Scientist: The target is a MoaD/ThiS family protein from Ignisphaera aggregans.

Target sequence: MNCIAKIKFLGRFKADVGFSSIDISIQGRTPIKSLLKELRQSYKTLSEVIDEDGTPRYDIMILINGVDINVVENLDELYIEDSDEILLVPITHGGSI

Starting antibody Fv, numbered sequentially along its heavy (H:) and light (L:) chains: VH: EVQLQQSGGELAKPGASVKMSCKSSGYTFAFQATHWAKQAAGAGLEWIGYIIPLSGSTAYNAAFKGKATLAADKSSSTAYMAAAALTSEDSAVYYCARGKRSELAYWGQGTTLTVSS VL: DVLMTQAPLTLPVSLGDQASISCRSSQALLNSNGNSLLEWYLQKPGQSPALLIYKASNRASGVPDRFSGSGSGTDFTLKISRVEAEDLGVYYCFQNFFNPRTFGGGTKLEIK

In silico complex, binder last:
């Protein structure tokens, strides 16, 4: 089946990217790091919060269906599937601006 | 706004192969499937298949399995369709189309392939 | 494969007439959200196909409101409330849910 997942952008990411959400075509499973690498490549402002290999930095929270991906020990084995919602949330540590 | 620019028309001999391209403007090429369709002269639209550039995943109409090969180059935002072992039955206009979401909101201008009989 | 059957194959009209085109799928096109993934395209003479309707009933951007889509599951209808000269061409339904994706055979809207 051709499947659709959705990326949602909150806070400053919404303004930075210019969309509140993007739909993604998927077939079967897609590694989350592949998606994050492509987002970084497609949107300059996301290069500040996503490393070249698709690893998120500490100043971004990424939720798949409401679950923070940081609870996963091996990000390389984390996938997105049909109807998944991926939420990108900017975060600030230590109250800095 | 996405625009799809297809490569120029092709004239081929039977038994040859061709490779046609579909260049997408804009910044969402990797995230959406690029579909391909065939329309022979006086005929309806026939779905060939798609490729999802992000994953490399493809799907094909069984009638085109082994005939058509779909590829994508994310760095140039370009999709490709190769067709092999050409016959006069392959003479047609070939369209690429791309979704805004899943629906095919963006269409190329078509590439005419003529295979001499 | 999902068979998409359109009727009629040719629809002669006078300008200003209402037109109605049917499309039937051999399988239900409902996704888990209740949306029927059925699209309508118009191919005007000498042009590429253009999206008119998606999810059975949603008009694409720039499509006049004289076009309306209806139906769910297996039976779908495209209506044109008052046909204009620019509406002439071949209409295709397309199911975008199952692989392989499939087009209907087309309906040619032409002047009597």

All structures and binding outcomes here are computed rather than measured.

Is the H:serine 102 to phenylalanine mutant expected to keep, gain or lose binding?

Colleague: It is likely to lose binding. This puts a large aromatic ring in CDR-H3, but neither the starting design nor the mutant is placed reliably on the target, so contacts cannot explain the drop.

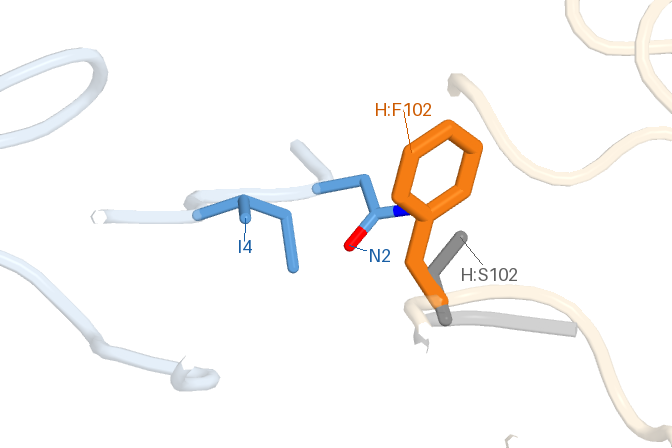
H:serine 102 to phenylalanine near target Asn2 and Ile4, with the old side chain gray, the new one orange and target residues blue. Throughout, dashed lines are the polar contacts of just the one model drawn; the discussion ignores those that don't recur across predictions.

Scientist: Does H:isoleucine 52 to threonine improve affinity?

Colleague: No, predicted affinity drops. Threonine keeps the branched shape at this CDR-H2 position while making it smaller and more polar. The binding mode remains uncertain, so I can't point to a lost contact.

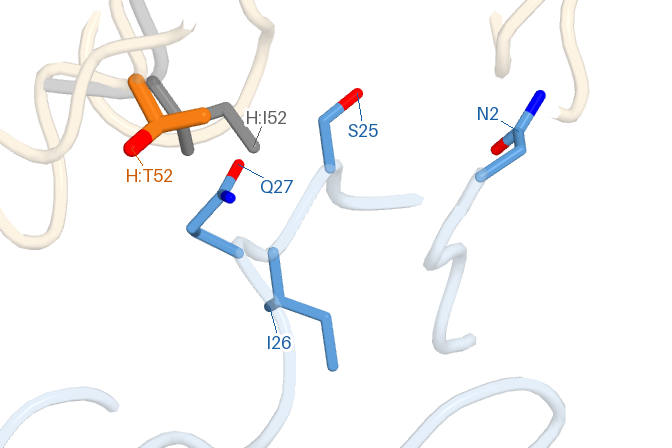
H:isoleucine 52 to threonine, with target Ser25, Ile26 and Gln27.

Scientist: Does H:leucine 54 to isoleucine improve recognition of the target?

Colleague: No, modelled recognition worsens. Both side chains are hydrophobic and the same size, so shape may matter here in CDR-H2, though there is no trustworthy pose to check that against.

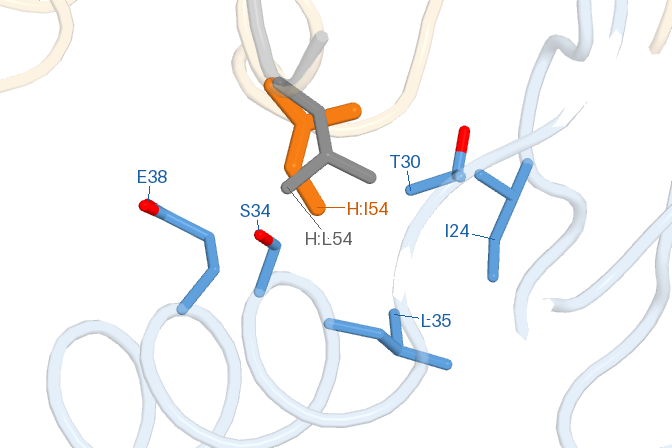
H:leucine 54 to isoleucine, with target Thr30, Ser34, Leu35 and Glu38.

Scientist: Is it favourable to combine H:glutamine 32 to histidine, H:serine 57 to tyrosine and L:phenylalanine 98 to valine?

Colleague: No, it is predicted to be unfavourable. CDR-H1 and CDR-H2 each gain a ring while CDR-L3 loses one. The placement is still unresolved, and no mutation can be singled out.

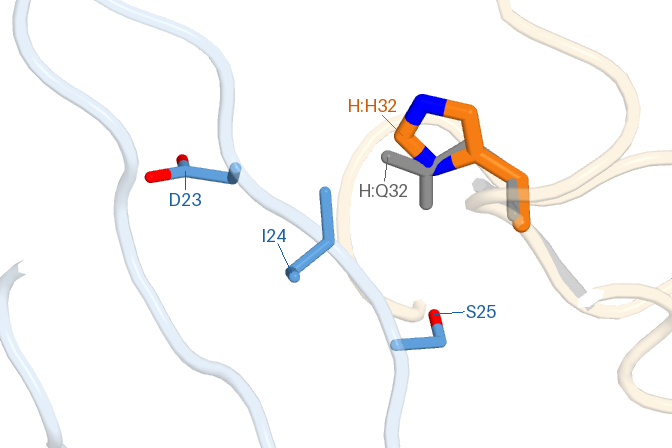
H:glutamine 32 to histidine, with target Asp23, Ile24 and Ser25.

Scientist: Give me a call on L:phenylalanine 98 to tyrosine: keep, cut or indifferent?

Colleague: Keep; predicted binding improves, and this mutant becomes the parent. The antibody now settles into a defined position on the target. Yet L:Tyr98, in CDR-L3, makes no consistent contact with it. The added hydroxyl may act indirectly, perhaps by steadying the neighbouring loops.

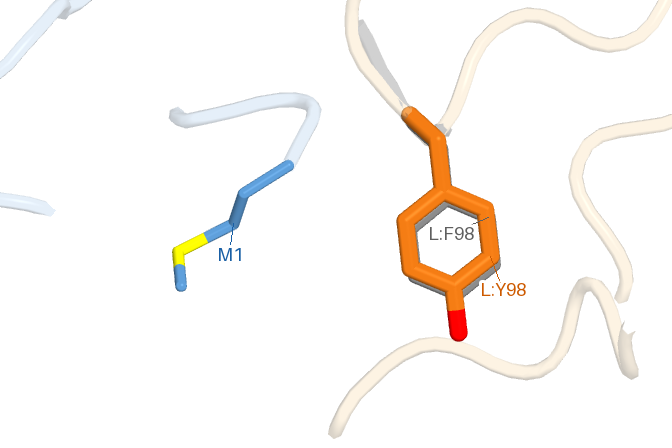
L:phenylalanine 98 to tyrosine, with target Met1.

Scientist: Does a mutant with H:alanine 30 to threonine, H:alanine 33 to proline and H:isoleucine 52 to aspartate outperform the parent?

Colleague: No, it is predicted to underperform badly, and the pose becomes unreliable. In the parent, H:Ala30 rests against the target's Glu38, H:Ala33 makes a backbone hydrogen bond to its Ser25, and H:Ile52 lies against its Ser25 and Ile26. Proline has no backbone NH to donate, and aspartate puts a charge where a nonpolar group sat. Either could hurt, but their effects are not separated.

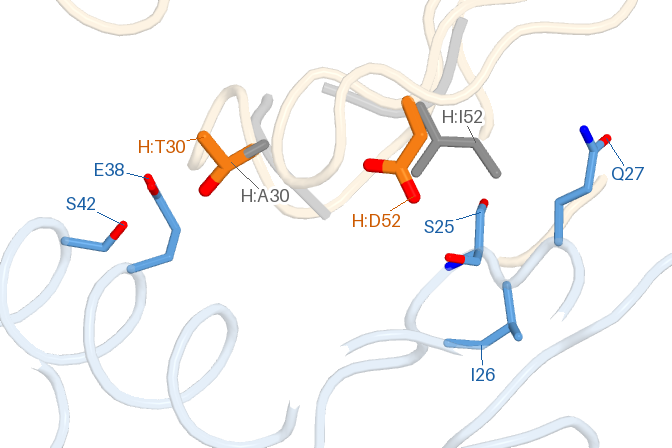
H:isoleucine 52 to aspartate and H:alanine 30 to threonine, overlaid on the parent's pose, with target Ser25, Ile26, Gln27 and Glu38.

Scientist: Should H:alanine 105 to serine keep, gain or lose binding?

Colleague: It is likely to lose a great deal. H:Ala105, in CDR-H3, has no regular contact with the target, yet adding a hydroxyl leaves the placement uncertain. The contacts do not account for this.

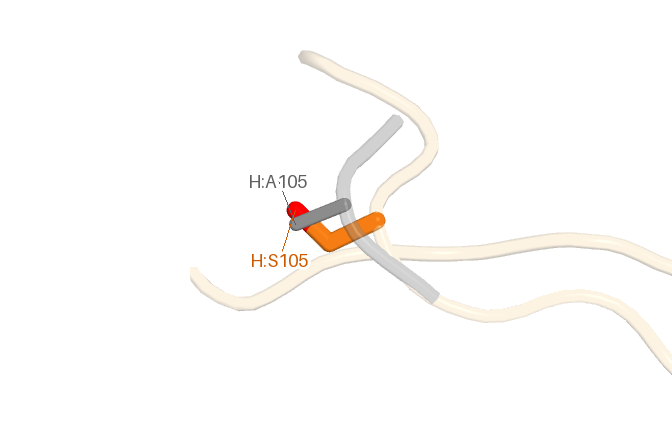
H:alanine 105 to serine, with no target residue close enough to draw.

Scientist: Does H:isoleucine 52 to serine raise affinity?

Colleague: No, predicted affinity falls sharply, with no dependable pose left. Serine is probably too small and polar to cover the target's Ser25 and Ile26 as isoleucine does. Threonine also fares worse here, which suggests that the position needs nonpolar bulk.

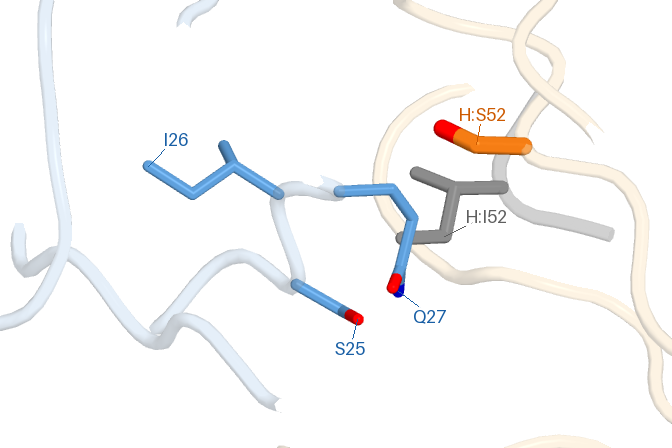
H:isoleucine 52 to serine, with target Ser25, Ile26 and Gln27.

Scientist: Do H:alanine 30 to serine, H:lysine 100 to leucine and H:alanine 105 to serine together improve recognition?

Colleague: No, modelled recognition worsens and the binding mode is unclear. Of these positions, only H:Ala30 consistently touches the target in the parent, at Glu38. That does not make it the culprit, since the serine at H:105 is damaging by itself in this parent.

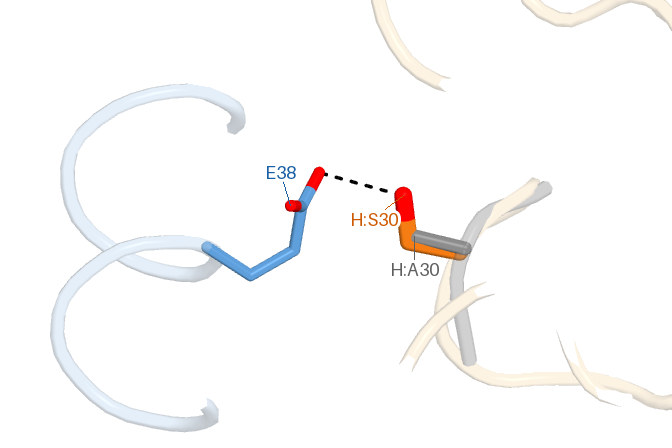
H:alanine 30 to serine, with target Glu38.

Scientist: Is H:phenylalanine 31 to asparagine a favourable change?

Colleague: No, it is predicted to be strongly unfavourable, and the mutant has no settled pose. H:Phe31, in CDR-H1, nestles against the target's Ile24 on a strand and Leu35, Glu38 and Leu39 on a helix, while its backbone hydrogen-bonds to the backbone of Ser25. A small polar amide probably cannot fill that largely hydrophobic site, so I read the ring as an anchor.

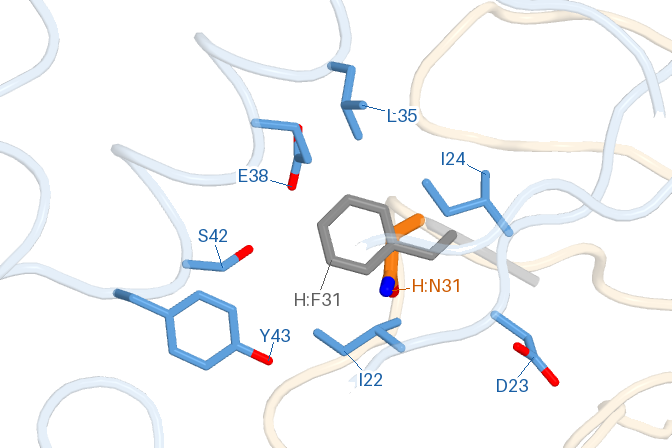
H:phenylalanine 31 to asparagine, overlaid on the parent's pose, with target Ile22, Ile24, Leu35 and Glu38.

Scientist: Keep, cut or indifferent for H:glutamine 32 to threonine with H:alanine 59 to isoleucine and L:phenylalanine 97 to leucine?

Colleague: Cut; predicted binding is much worse, and the placement becomes doubtful. In the parent, H:Gln32 hydrogen-bonds to the target's Ser25 and Asp23 backbone, H:Ala59 grazes its Gln27, and L:Phe97 leans on its Met1. Threonine may be too short to make glutamine's bonds, but the other mutations could contribute just as much.

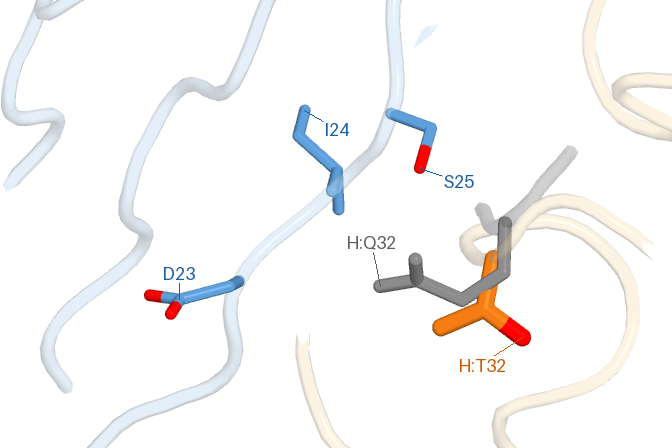
H:glutamine 32 to threonine, with target Asp23, Ile24 and Ser25.

Scientist: Does combining H:lysine 100 to leucine, H:alanine 105 to serine and L:tyrosine 98 to phenylalanine beat the parent?

Colleague: No, it is expected to underperform, again without a reliable pose. None of these residues holds the target steadily in the parent, so contacts offer no explanation. The mutant does undo the helpful tyrosine and include a serine that hurts on its own.

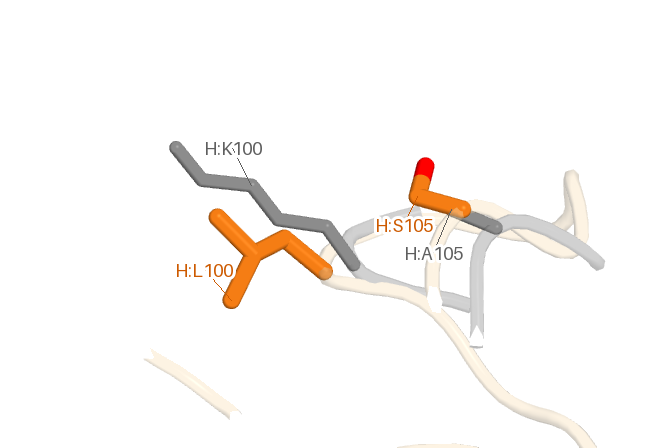
H:lysine 100 to leucine and H:alanine 105 to serine, with no target residue close enough to draw.

Scientist: Is H:arginine 101 to serine expected to keep, gain or lose binding?

Colleague: It is likely to gain a great deal, and becomes the parent. H:Arg101, in CDR-H3, forms a salt bridge with the target's Asp23. Serine stays against that aspartate and hydrogen-bonds to it instead, while H:Leu54 gains contact with Ser34 on the target's helix. My inference is that the shorter side chain lets the antibody seat better, which outweighs losing an attractive charge pair.

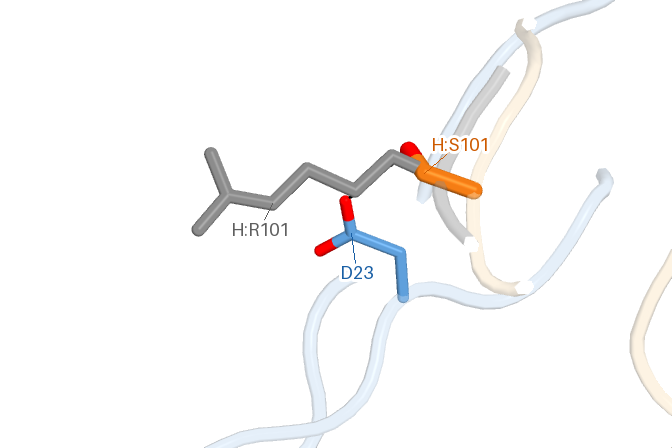
H:arginine 101 to serine, with target Asp23.

Scientist: Does L:phenylalanine 97 to tryptophan improve affinity?

Colleague: No, predicted affinity is about steady, so the phenylalanine stays. Either ring, in CDR-L3, lies against the target's Met1. Tryptophan also reaches Asn2 and adds a hydrogen bond between their backbones. Chain ends are often flexible, which may be why these extra contacts bring no clear benefit.

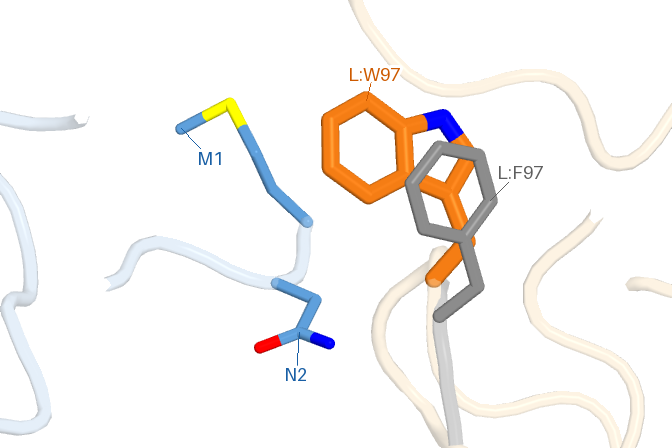
L:phenylalanine 97 to tryptophan, with target Met1 and Asn2.

Scientist: Does L:serine 36 to asparagine give better recognition?

Colleague: No, modelled recognition is essentially unaffected, and the parent stands. Neither polar side chain at this CDR-L1 position engages the target consistently, which fits a neutral result.

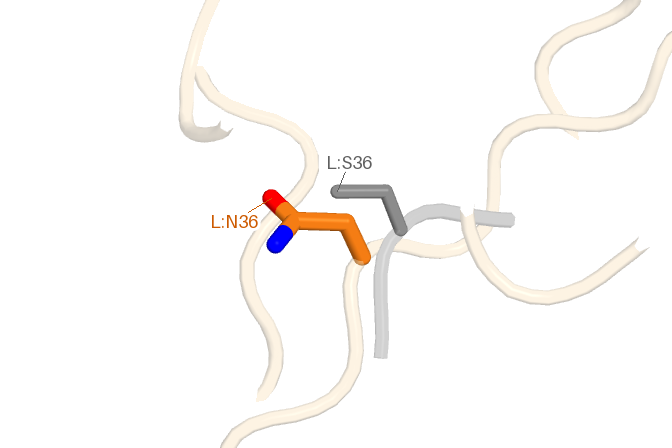
L:serine 36 to asparagine, with no target residue close enough to draw.

Scientist: Is the combination of H:lysine 100 to leucine, H:serine 102 to valine and H:alanine 105 to serine favourable?

Colleague: Yes, it is predicted to be favourable, and all three CDR-H3 mutations enter the parent. The contacts hardly show why. H:Leu100 only brushes the target's Asp23, as the lysine does. H:Ser102 sits against the target's Ile4, whereas valine lightly touches Asn2 and Ile4. H:Ser105 makes no steady contact, and H:Gln32 even loses its hydrogen bond to the target's Ser25.

The loop may simply take a better shape. Valine cannot take sole credit: the leucine and serine appear in earlier, poorer mutants, but those also carry H:Arg101 and other differences.

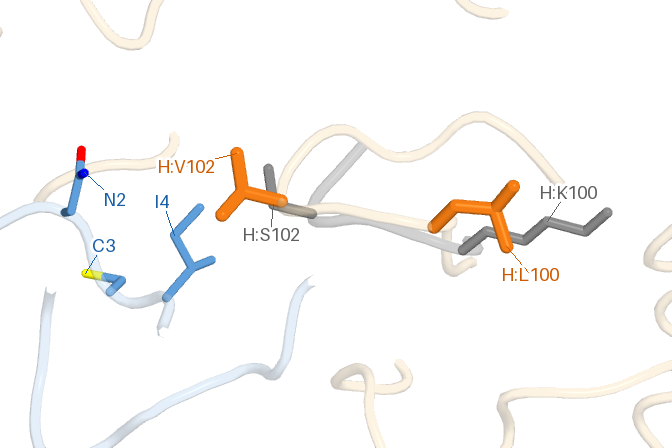
H:serine 102 to valine and H:lysine 100 to leucine, with target Asn2, Cys3 and Ile4.

Scientist: What is the call on H:alanine 30 to serine alone: keep, cut or indifferent?

Colleague: Indifferent; predicted binding is about flat, so the alanine remains. Serine preserves the contact with the target's Glu38 and adds a hydrogen bond to it. That bond may only repay the cost of taking both groups away from water.

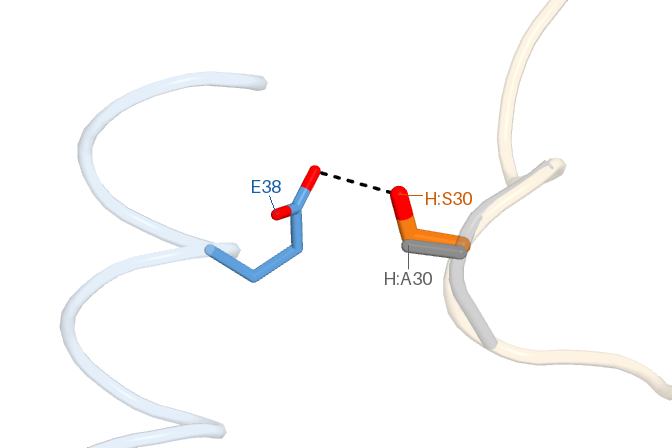
H:alanine 30 to serine, with target Glu38.

Scientist: Which design is best overall?

Colleague: The current parent, carrying L:Tyr98, H:Leu100, H:Ser101, H:Val102 and H:Ser105. It has a confidently modelled interface and is predicted to bind far better than the start.

Its sequence is: VH: EVQLQQSGGELAKPGASVKMSCKSSGYTFAFQATHWAKQAAGAGLEWIGYIIPLSGSTAYNAAFKGKATLAADKSSSTAYMAAAALTSEDSAVYYCARGLSVELSYWGQGTTLTVSS VL: DVLMTQAPLTLPVSLGDQASISCRSSQALLNSNGNSLLEWYLQKPGQSPALLIYKASNRASGVPDRFSGSGSGTDFTLKISRVEAEDLGVYYCFQNFYNPRTFGGGTKLEIK

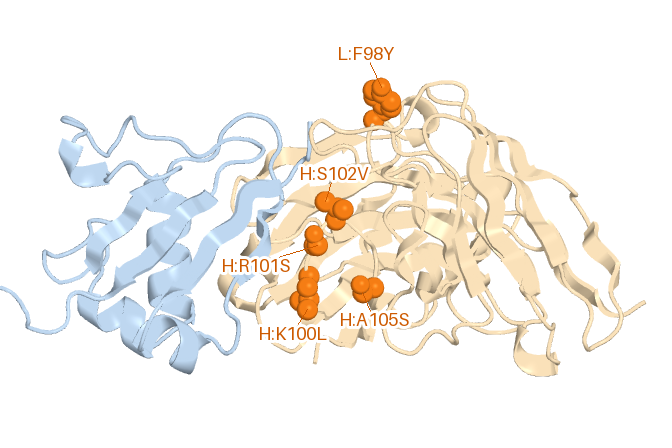
The whole final complex, with the target pale blue, the antibody pale orange and side chains that differ from the start as orange spheres.

Scientist: What does this target want from a binder?

Colleague: The predictions favour a grip on its strand from Ile22 to Ser25 and the nearby helix, mainly through the heavy chain. They favour a large hydrophobic side chain like H:Phe31 against target Ile22, Leu35, Glu38 and Leu39, with H:Ile52 covering Ser25 and Ile26 and H:Leu54 against Thr30 and the helix.

Hydrogen bonds line the strand: the backbones of H:Phe31 and H:Ala33 engage target Ser25, and H:Gln32 reaches the Asp23 backbone. Facing Asp23, a small hydroxyl at H:101 is preferred to arginine.

Around the rim, H:Tyr27 meets target Phe19, H:Ala30 meets Glu38, and H:Tyr50, H:Ser57 and H:Thr58 gather at Gln27. L:Phe97 and L:Asn31 hold target Met1 and Asn2. Away from direct contact, the predictions favour tyrosine at L:98 and the H:100, H:102 and H:105 mutations taken as a set.

The predictions argue against small polar replacements at H:31 and H:52, and against assuming that a salt bridge or an extra hydrogen bond will improve predicted binding.